The target is the toxin ParE from Escherichia coli.

Target sequence: MTAYILTAEAEADLRGIIRYTRREWGAAQVRRYIAKLEQGIARLAAGEGPFKDMSELFPALRMARCEHHYVFCLPRAGEPALVVAILHERMDLMTRLADRLKG

Starting nanobody, numbered sequentially rather than by an antibody scheme: EVQLLESGGGEVQPGGSLRLSCAASGFTFSDYFMSWYRQAPGKQREWVSTISDGGSTKYAESVKGRFTISRDNAKNTLYLQMSSLRAEDTAVYYCAAFKIPKGFNLDDFEDLIDYWGQGTLVTVKP

Computed backbone of the complex, before any changes:
């Protein structure tokens, strides 16, 4: 039973994070960091812990910070939550999200 | 010490078959995703196939229908059954192992690989 799934764009975000982290910090740090990201994503998808309501940007959109990234998801009744973005805290979040949420 | 030891490579004619094996030790085999990669002369290493810790399989488009990945957790062994071999399948084939947190589906991502084998050469004669 899957609590969430990633869009193609969110998966690309995750691949980039992994590639960067491995290059800069090595495999052990990749394992530690993506474990933290997965925990944060799972909690956000379940509505657990603190998250920010981003409904003014897109209906039902939620955001939570995990380490140095912001995770954005859309909960769906009876279906896994849809993770739409995993963006570094220094990125232009509003521009990046606007582009993805047009579809 | 982690070891991945490939075997079963060799020369075959076009249309032939080979079965590759990868004997694993030094880690809990059943907890790991296992993959095959290959590298042809002068080319970048490319993903071939992955089998999850639960047995789900995925294949590169270039090998679908011709290659079958499998694992035997009791023997700590990964297999690749290759059939209908073509000249473009000529490469060194590598066994690879990685562990991924549940919830992510990154079967073909080389940057996740924790352990690599030394490779076994497959040559399909022109």
């Amino acid at each position: 039973m899957t609590a969430y799934i990633l869009t193609a764009e969110a998966e690309a975000d995750l691949r980039g994070i992994i590639r960067y982290t491995r290059r800069e910090w090595g495999a052990a740090q990749v394992r530690r960091y993506i474990a933290k990201l997965e925990q944060g994503i799972a909690r956000l998808a379940a509505g657990e812990g603190p998250f920010k309501d981003m409904s003014e940007l897109f209906p039902a959109l939620r955001m939570a910070r995990c380490e140095h990234h912001y995770v954005f998801c859309l909960p769906r009744a009876g279906e896994p939550a849809l993770v739409v973005a995993i963006l570094h805290e220094r990125m232009d979040l509003m521009t990046r999200l606007a582009d993805r949420l047009k579809g | 010490e982690v070891q991945l030891l490939e075997s079963g490579g060799g020369e075959v004619q076009p249309g032939g078959s080979l079965r590759l094996s990868c004997a694993a030790s030094g880690f809990t085999f059943s907890d790991y995703f296992m993959s095959w990669y290959r590298q042809a002369p002068g080319k970048q290493r490319e993903w071939v196939s992955t089998i999850s810790d639960g047995g789900s399989t995925k294949y590169a488009e270039s090998v679908k229908g011709r290659f079958t990945i499998s694992r035997d957790n009791a023997k700590n062994t990964l297999y690749l059954q290759m059939s209908s071999l073509r000249a473009e399948d000529t490469a060194v084939y590598y066994c690879a192992a990685f562990k991924i947190p549940k919830g992510f589906n990154l079967d073909d991502f080389e940057d996740l690989i924790d352990y690599w084998g030394q490779g076994t050469l497959v040559t399909v004669k022109p």

All structures and binding effects described here are computed predictions, not measurements.

Round 1. What happens with F109D, in the binder's CDR3 loop?

Prediction: The design scores far below the starting nanobody, which remains the baseline. F109 rests against the target's R15, I18 and R19, whereas the aspartate version cannot be placed reliably. In this particular sequence, the ring's packing seems to help seat the loop.

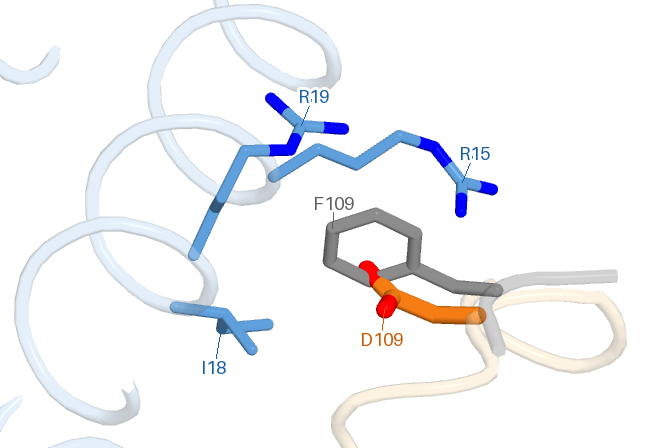
F109D, with the old side chain in gray, the new one in orange, and target residues R15, I18 and R19 in blue. Here and below, any dashes link polar atoms that lie close in one sampled model; the description keeps to bonds found in a majority of the models.

Round 2. What does the nearby swap D107Y do?

Prediction: The modelled interface improves, and D107Y joins the baseline. Neither aspartate nor tyrosine makes a lasting contact with the target here, so the contacts do not explain the gain.

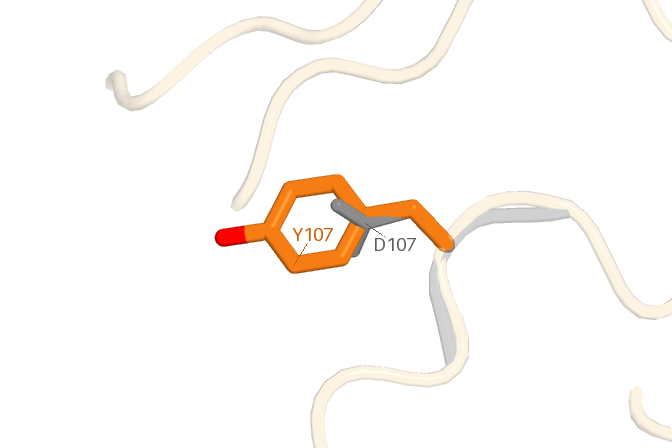
D107Y, with no target residue near enough to draw.

Round 3. How does S56D, in CDR2, fare?

Prediction: Modelled binding is essentially unchanged, and the swap is not kept. Neither side chain engages the target consistently, which may be why the added charge matters little.

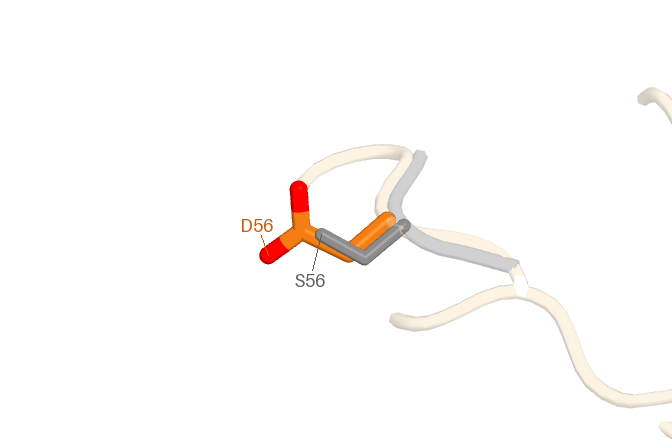
S56D, with no target residue in range.

Round 4. What follows from K102P in CDR3?

Prediction: The swap is predicted to weaken binding, so K102 stays. The lysine only grazes the target's Y4 and E38, while the proline version makes a backbone hydrogen bond to Y4. Elsewhere, the binder's Y32 and D114 gain contacts with target R31, but its K99 also comes close to that arginine. Repulsion between these positive charges, or proline's rigidity, may outweigh the gains.

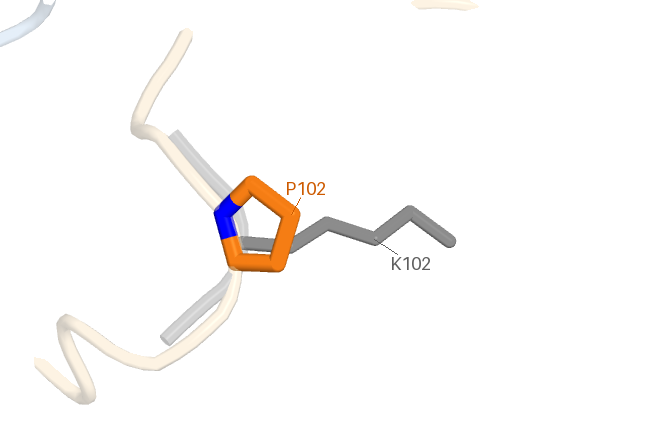
K102P, with no target residue close enough to show.

Round 5. What if L106F makes a CDR3 leucine aromatic?

Prediction: The design scores about level with the baseline, which keeps L106. Leucine lies against the target's E11, L14 and R15, and phenylalanine also reaches I18. The patch apparently accepts either hydrophobic side chain without rewarding the extra reach.

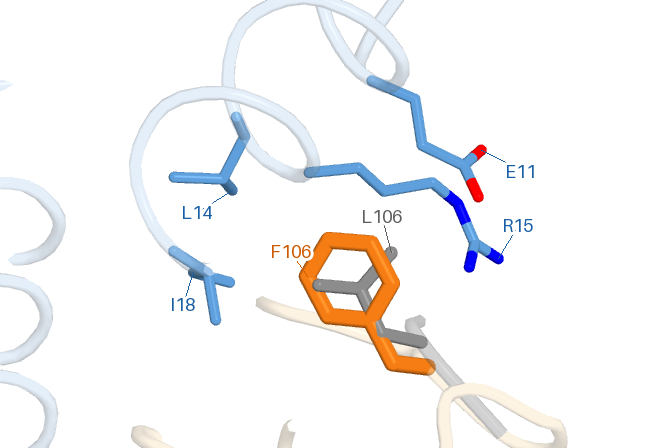
L106F beside target residues E11, L14, R15 and I18.

Round 6. How do L106F and F109H behave together?

Prediction: The modelled interface deteriorates sharply, and neither swap is kept. F106 again reaches the target's I18. H109 touches target R15 and I18 and hydrogen-bonds to the R15 backbone, but lacks phenylalanine's contact with R19. The binder's D111 loses its salt bridge to R19 and leans on target R22. Since L106F alone is neutral, the histidine or the pairing is the likely cause.

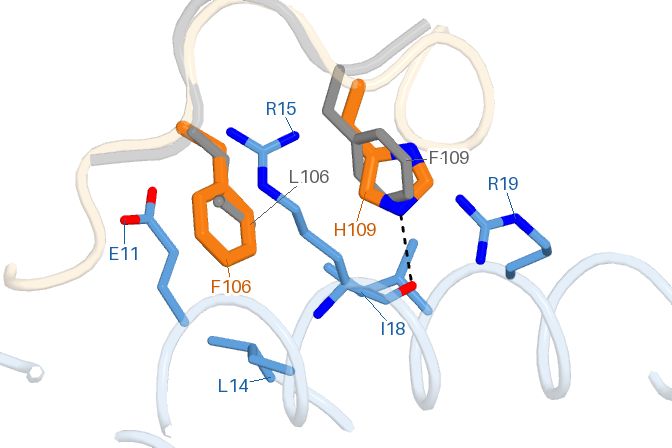
L106F and F109H with target residues E11, L14, R15, I18 and R19.

Round 7. What is the effect of I113K, farther along CDR3?

Prediction: This variant is predicted to bind far more weakly and is dropped. I113 makes a backbone hydrogen bond to the target's R22, while the lysine version has no dependable placement. A positive charge may be unwelcome so near an arginine.

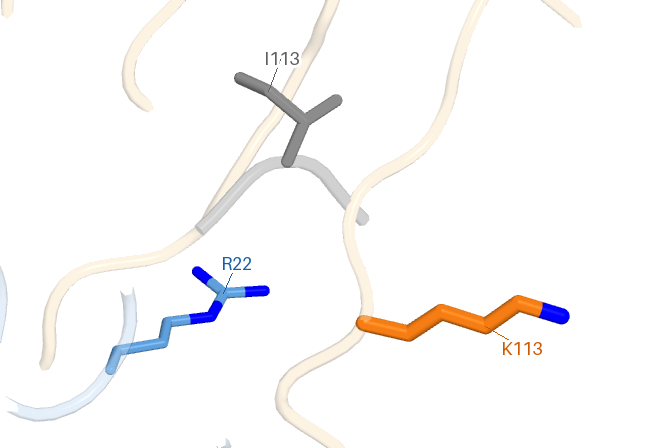
I113K near target R22, with the old binder laid onto the new pose.

Round 8. What does F109H do alone?

Prediction: It scores below the baseline, so F109 stays. Histidine again gains a hydrogen bond to the backbone of target R15 and gives up contact with R19, and the binder's D111 again loses its salt bridge. Those losses at R19 may be the cost. The drop is smaller than in round 6, suggesting that a swap neutral by itself, such as L106F, can hurt in combination.

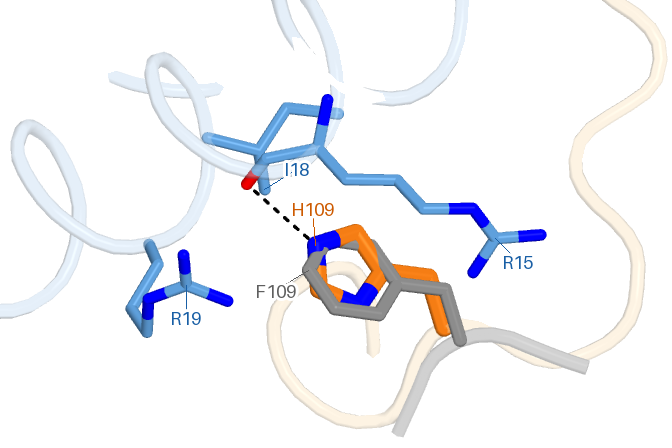
F109H with target residues R15, I18 and R19.

Round 9. What comes of pairing F29I and F33W in CDR1?

Prediction: The nanobody is predicted to bind more tightly, and both swaps enter the baseline alongside D107Y. Neither position holds a steady contact with the target before or after. The effect may be indirect, and it cannot be assigned to either swap alone.

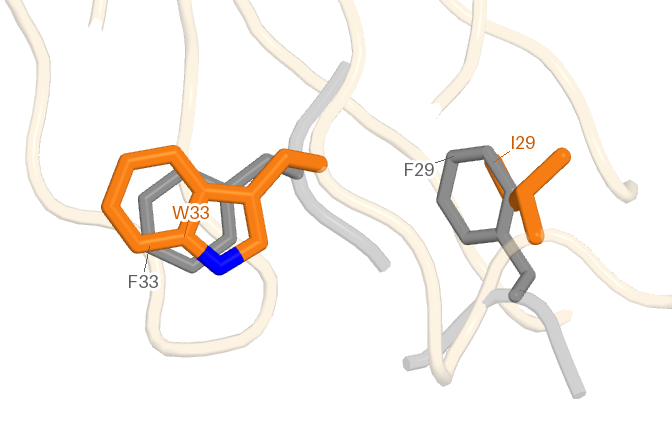
F29I and F33W, with no target residue near enough to draw.

Round 10. How does K102R, which keeps the positive charge, compare?

Prediction: Computed binding stays about the same, and the baseline retains K102. Lysine brushes the target's E38, and arginine finds no regular partner. The binder's G103 gains a backbone hydrogen bond to target Y4 while its F104 loses contact with Y4, perhaps an even trade.

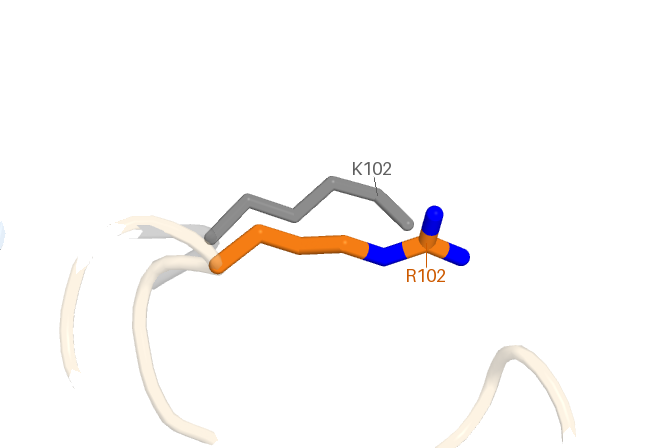
K102R, with no target residue in range.

Round 11. What happens with F104R in CDR3?

Prediction: The swap is predicted to destabilize the complex severely and is discarded. F104 nestles among the target's Y4, L14, I34, L37, E38 and I41, and with arginine no convincing binding arrangement emerges. This largely hydrophobic pocket probably suits a nonpolar ring much better than a charged group.

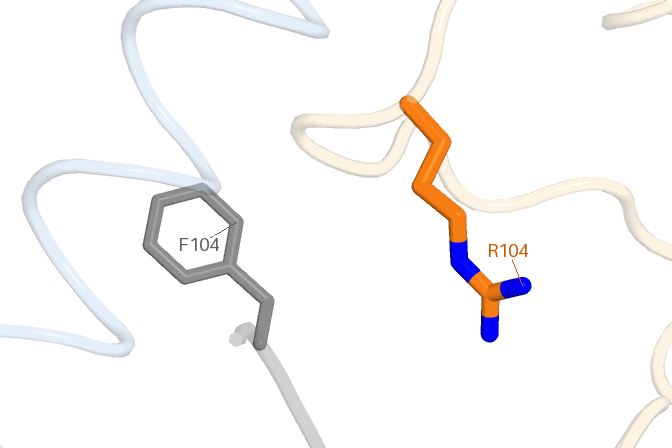
F104R, with the old binder laid onto the new pose and no target residue close enough to draw.

Round 12. What about G103Y, one position earlier?

Prediction: The design scores far below the baseline, which keeps G103. Glycine only skims the target's Y4 and E38. Tyrosine presses against both, but the binder shifts, and its P101 loses hold of target I34, A35 and E38. New contacts from the binder's K99 and K102 evidently do not compensate. Making room for a side chain seems to displace the loop.

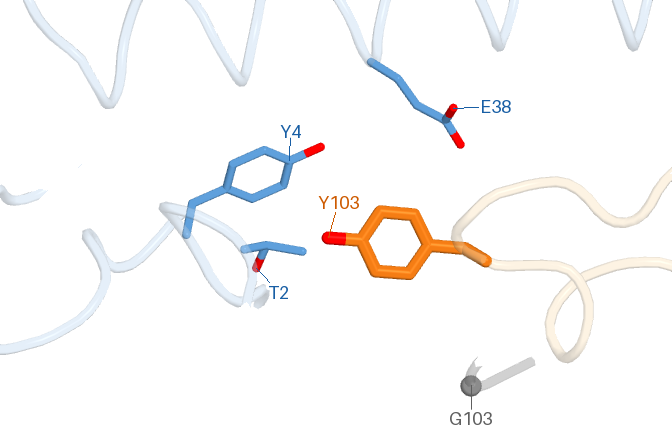
G103Y with target residues T2, Y4 and E38, the old binder laid onto the new pose.

Round 13. How do I100T and F109Y fare together in CDR3?

Prediction: The pair is predicted to weaken binding and is not carried forward. T100 loses isoleucine's light touch on target I34. Y109 keeps contact with target R15 and I18 and hydrogen-bonds to the E11 backbone, but leaves R19. The binder's L106 also comes away from E11 and R15, and its D111 loses the R19 salt bridge. The hydroxyl may rearrange this patch, though the two swaps' effects cannot be separated.

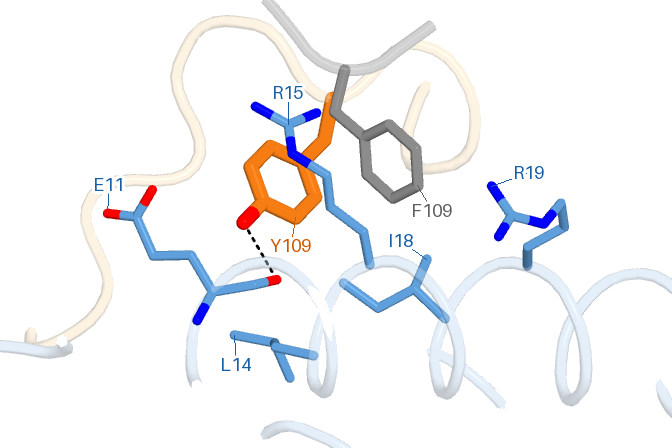
F109Y with target residues E11, L14, R15, I18 and R19.

Round 14. What does lengthening an acidic side chain with D108E do?

Prediction: The modelled interface deteriorates, so D108 stays. Aspartate forms a salt bridge with the target's R15, whereas the glutamate version makes a backbone hydrogen bond to it instead. The extra carbon probably moves the charge out of position.

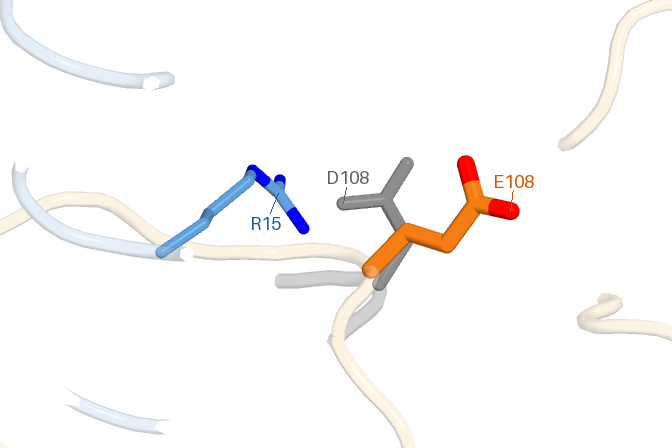
D108E beside target R15.

Round 15. How does F104V turn out?

Prediction: The variant is predicted to bind much more weakly and is set aside. Phenylalanine spans the target pocket between Y4, L14 and the helix bearing I34 and I41, while the valine version cannot be positioned with confidence. Being hydrophobic is apparently not enough, as valine is likely too short to fill the space.

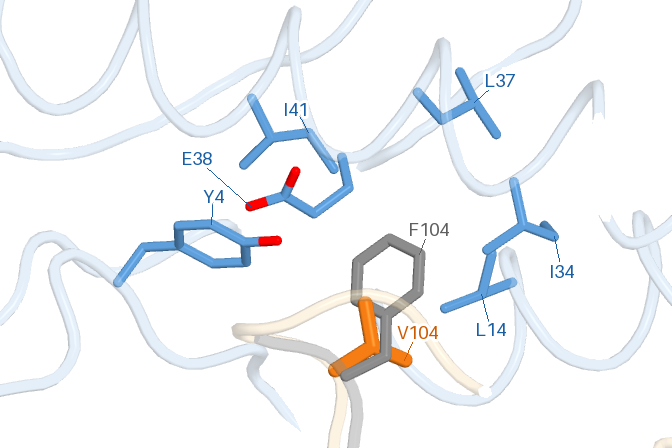
F104V with target residues Y4, L14, I34, L37, E38 and I41.

Round 16. And what of F104Y, which adds a hydroxyl to the ring?

Prediction: It scores below the baseline, and F104 remains. Tyrosine still touches the target's L14, I34 and E38 and hydrogen-bonds to the backbone of I34 and E38, but it loses Y4, L37 and I41. Keeping the ring may explain why it costs less than arginine or valine, yet the polar bonds do not seem to repay the lost packing.

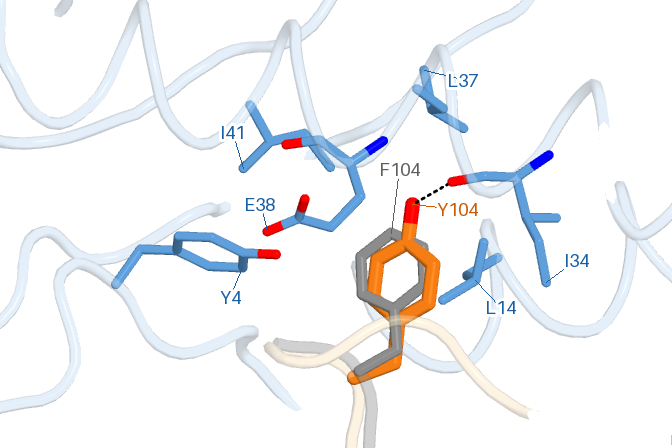
F104Y among target residues Y4, L14, I34, L37, E38 and I41.

Round 17. What is the effect of D111E in CDR3?

Prediction: Modelled binding holds about steady, and the baseline keeps D111. Both acids form a salt bridge with target R19 and a backbone hydrogen bond to R22. Glutamate adds packing against R19, possibly offset by the binder's I113 losing its own backbone bond to R22.

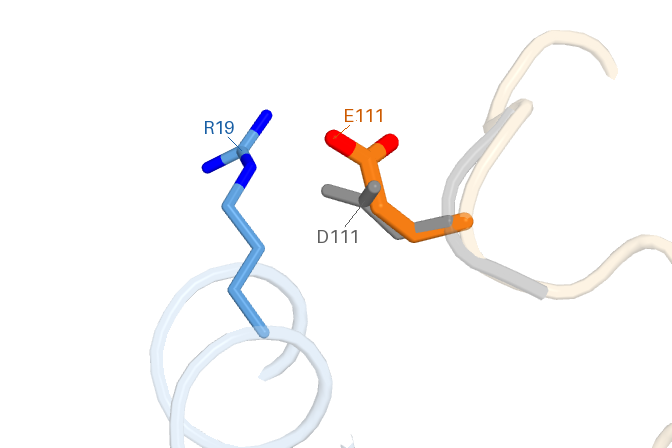
D111E beside target R19.

Round 18. What happens with G103L?

Prediction: The modelled interface deteriorates greatly, so G103 stays. Where glycine makes only glancing contact, leucine lies against target Y4 and makes a backbone hydrogen bond to E38. However, the binder's P101, F104 and L106 lose contact with the target's A35, Y4 and R15, respectively. As with tyrosine, bulk here appears to unseat the neighbors.

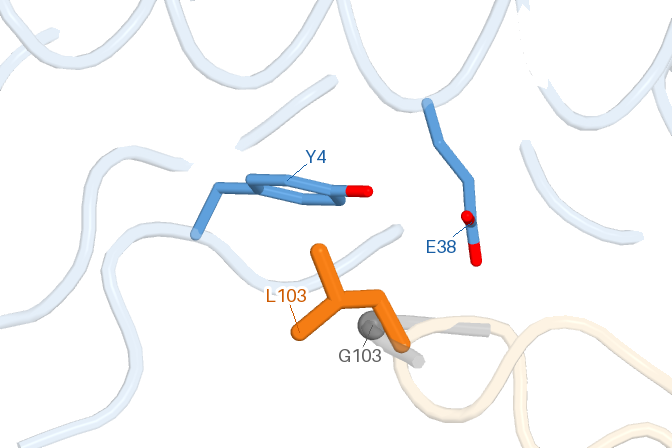
G103L with target residues Y4 and E38.

Round 19. What does F109D do on the current baseline?

Prediction: The swap is predicted to strengthen binding and is kept. Phenylalanine's packing against target R15, I18 and R19 gives way to a salt bridge with R15, and the binder's D111 settles against R19 and R22. An acid plausibly suits this arginine-rich helix, yet the same swap scores far below its baseline in round 1. The two backgrounds differ only by D107Y, F29I and F33W, none of which steadily touches the target, so the contacts do not explain the reversal.

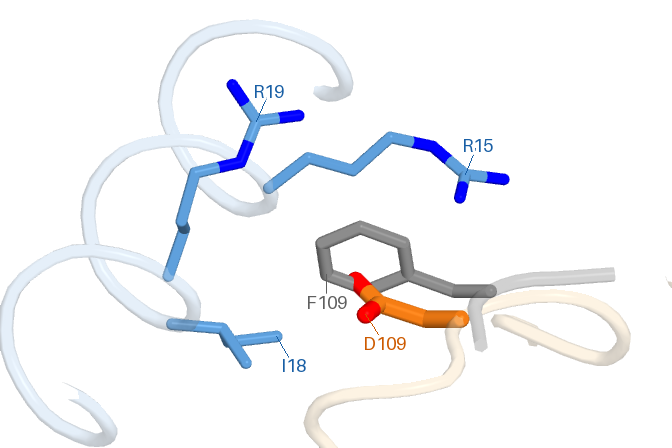
F109D with target residues R15, I18 and R19.

The best design overall carries F29I, F33W, D107Y and F109D. It scores far above the starting nanobody, and its interface is modelled with confidence.

Final sequence: EVQLLESGGGEVQPGGSLRLSCAASGFTISDYWMSWYRQAPGKQREWVSTISDGGSTKYAESVKGRFTISRDNAKNTLYLQMSSLRAEDTAVYYCAAFKIPKGFNLYDDEDLIDYWGQGTLVTVKP

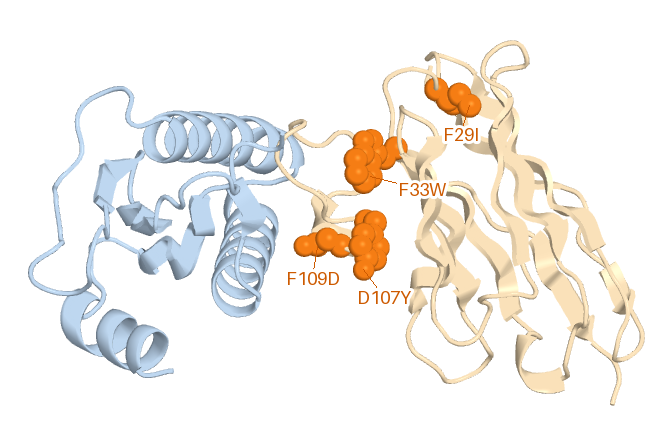
The whole final complex, with the target in pale blue, the binder in pale orange, and the side chains that differ from the start as orange spheres.

Against ParE, the predictions favor a CDR3 that combines a hydrophobic anchor with acids facing the target's arginines. The anchor is the binder's F104, in the pocket formed by target Y4, L14, I34, L37, E38 and I41, where arginine, valine and even tyrosine all do worse. Around it, the binder's P101 covers target I34, A35 and E38, its L106 covers E11, L14 and R15, and its L112 meets I18. Position 106 also accepts phenylalanine as a single swap, while position 103 is best left as glycine.

Among the binder's acids, D108 and D109 pair with target R15, D114 pairs with R31, and D111 lies against R19 and R22, with backbone bonds from D111 and I113 holding R22. The predictions prefer aspartate to glutamate at 108 and accept either at 111. Position 109 depends on context: phenylalanine outscores histidine, and aspartate is favored only in the design that also carries F29I, F33W and D107Y, so swaps without direct contacts deserve attention too. The models argue against bulk at 103, proline at 102 and lysine at 113, and against gaining a hydrogen bond at the cost of established packing or a salt bridge.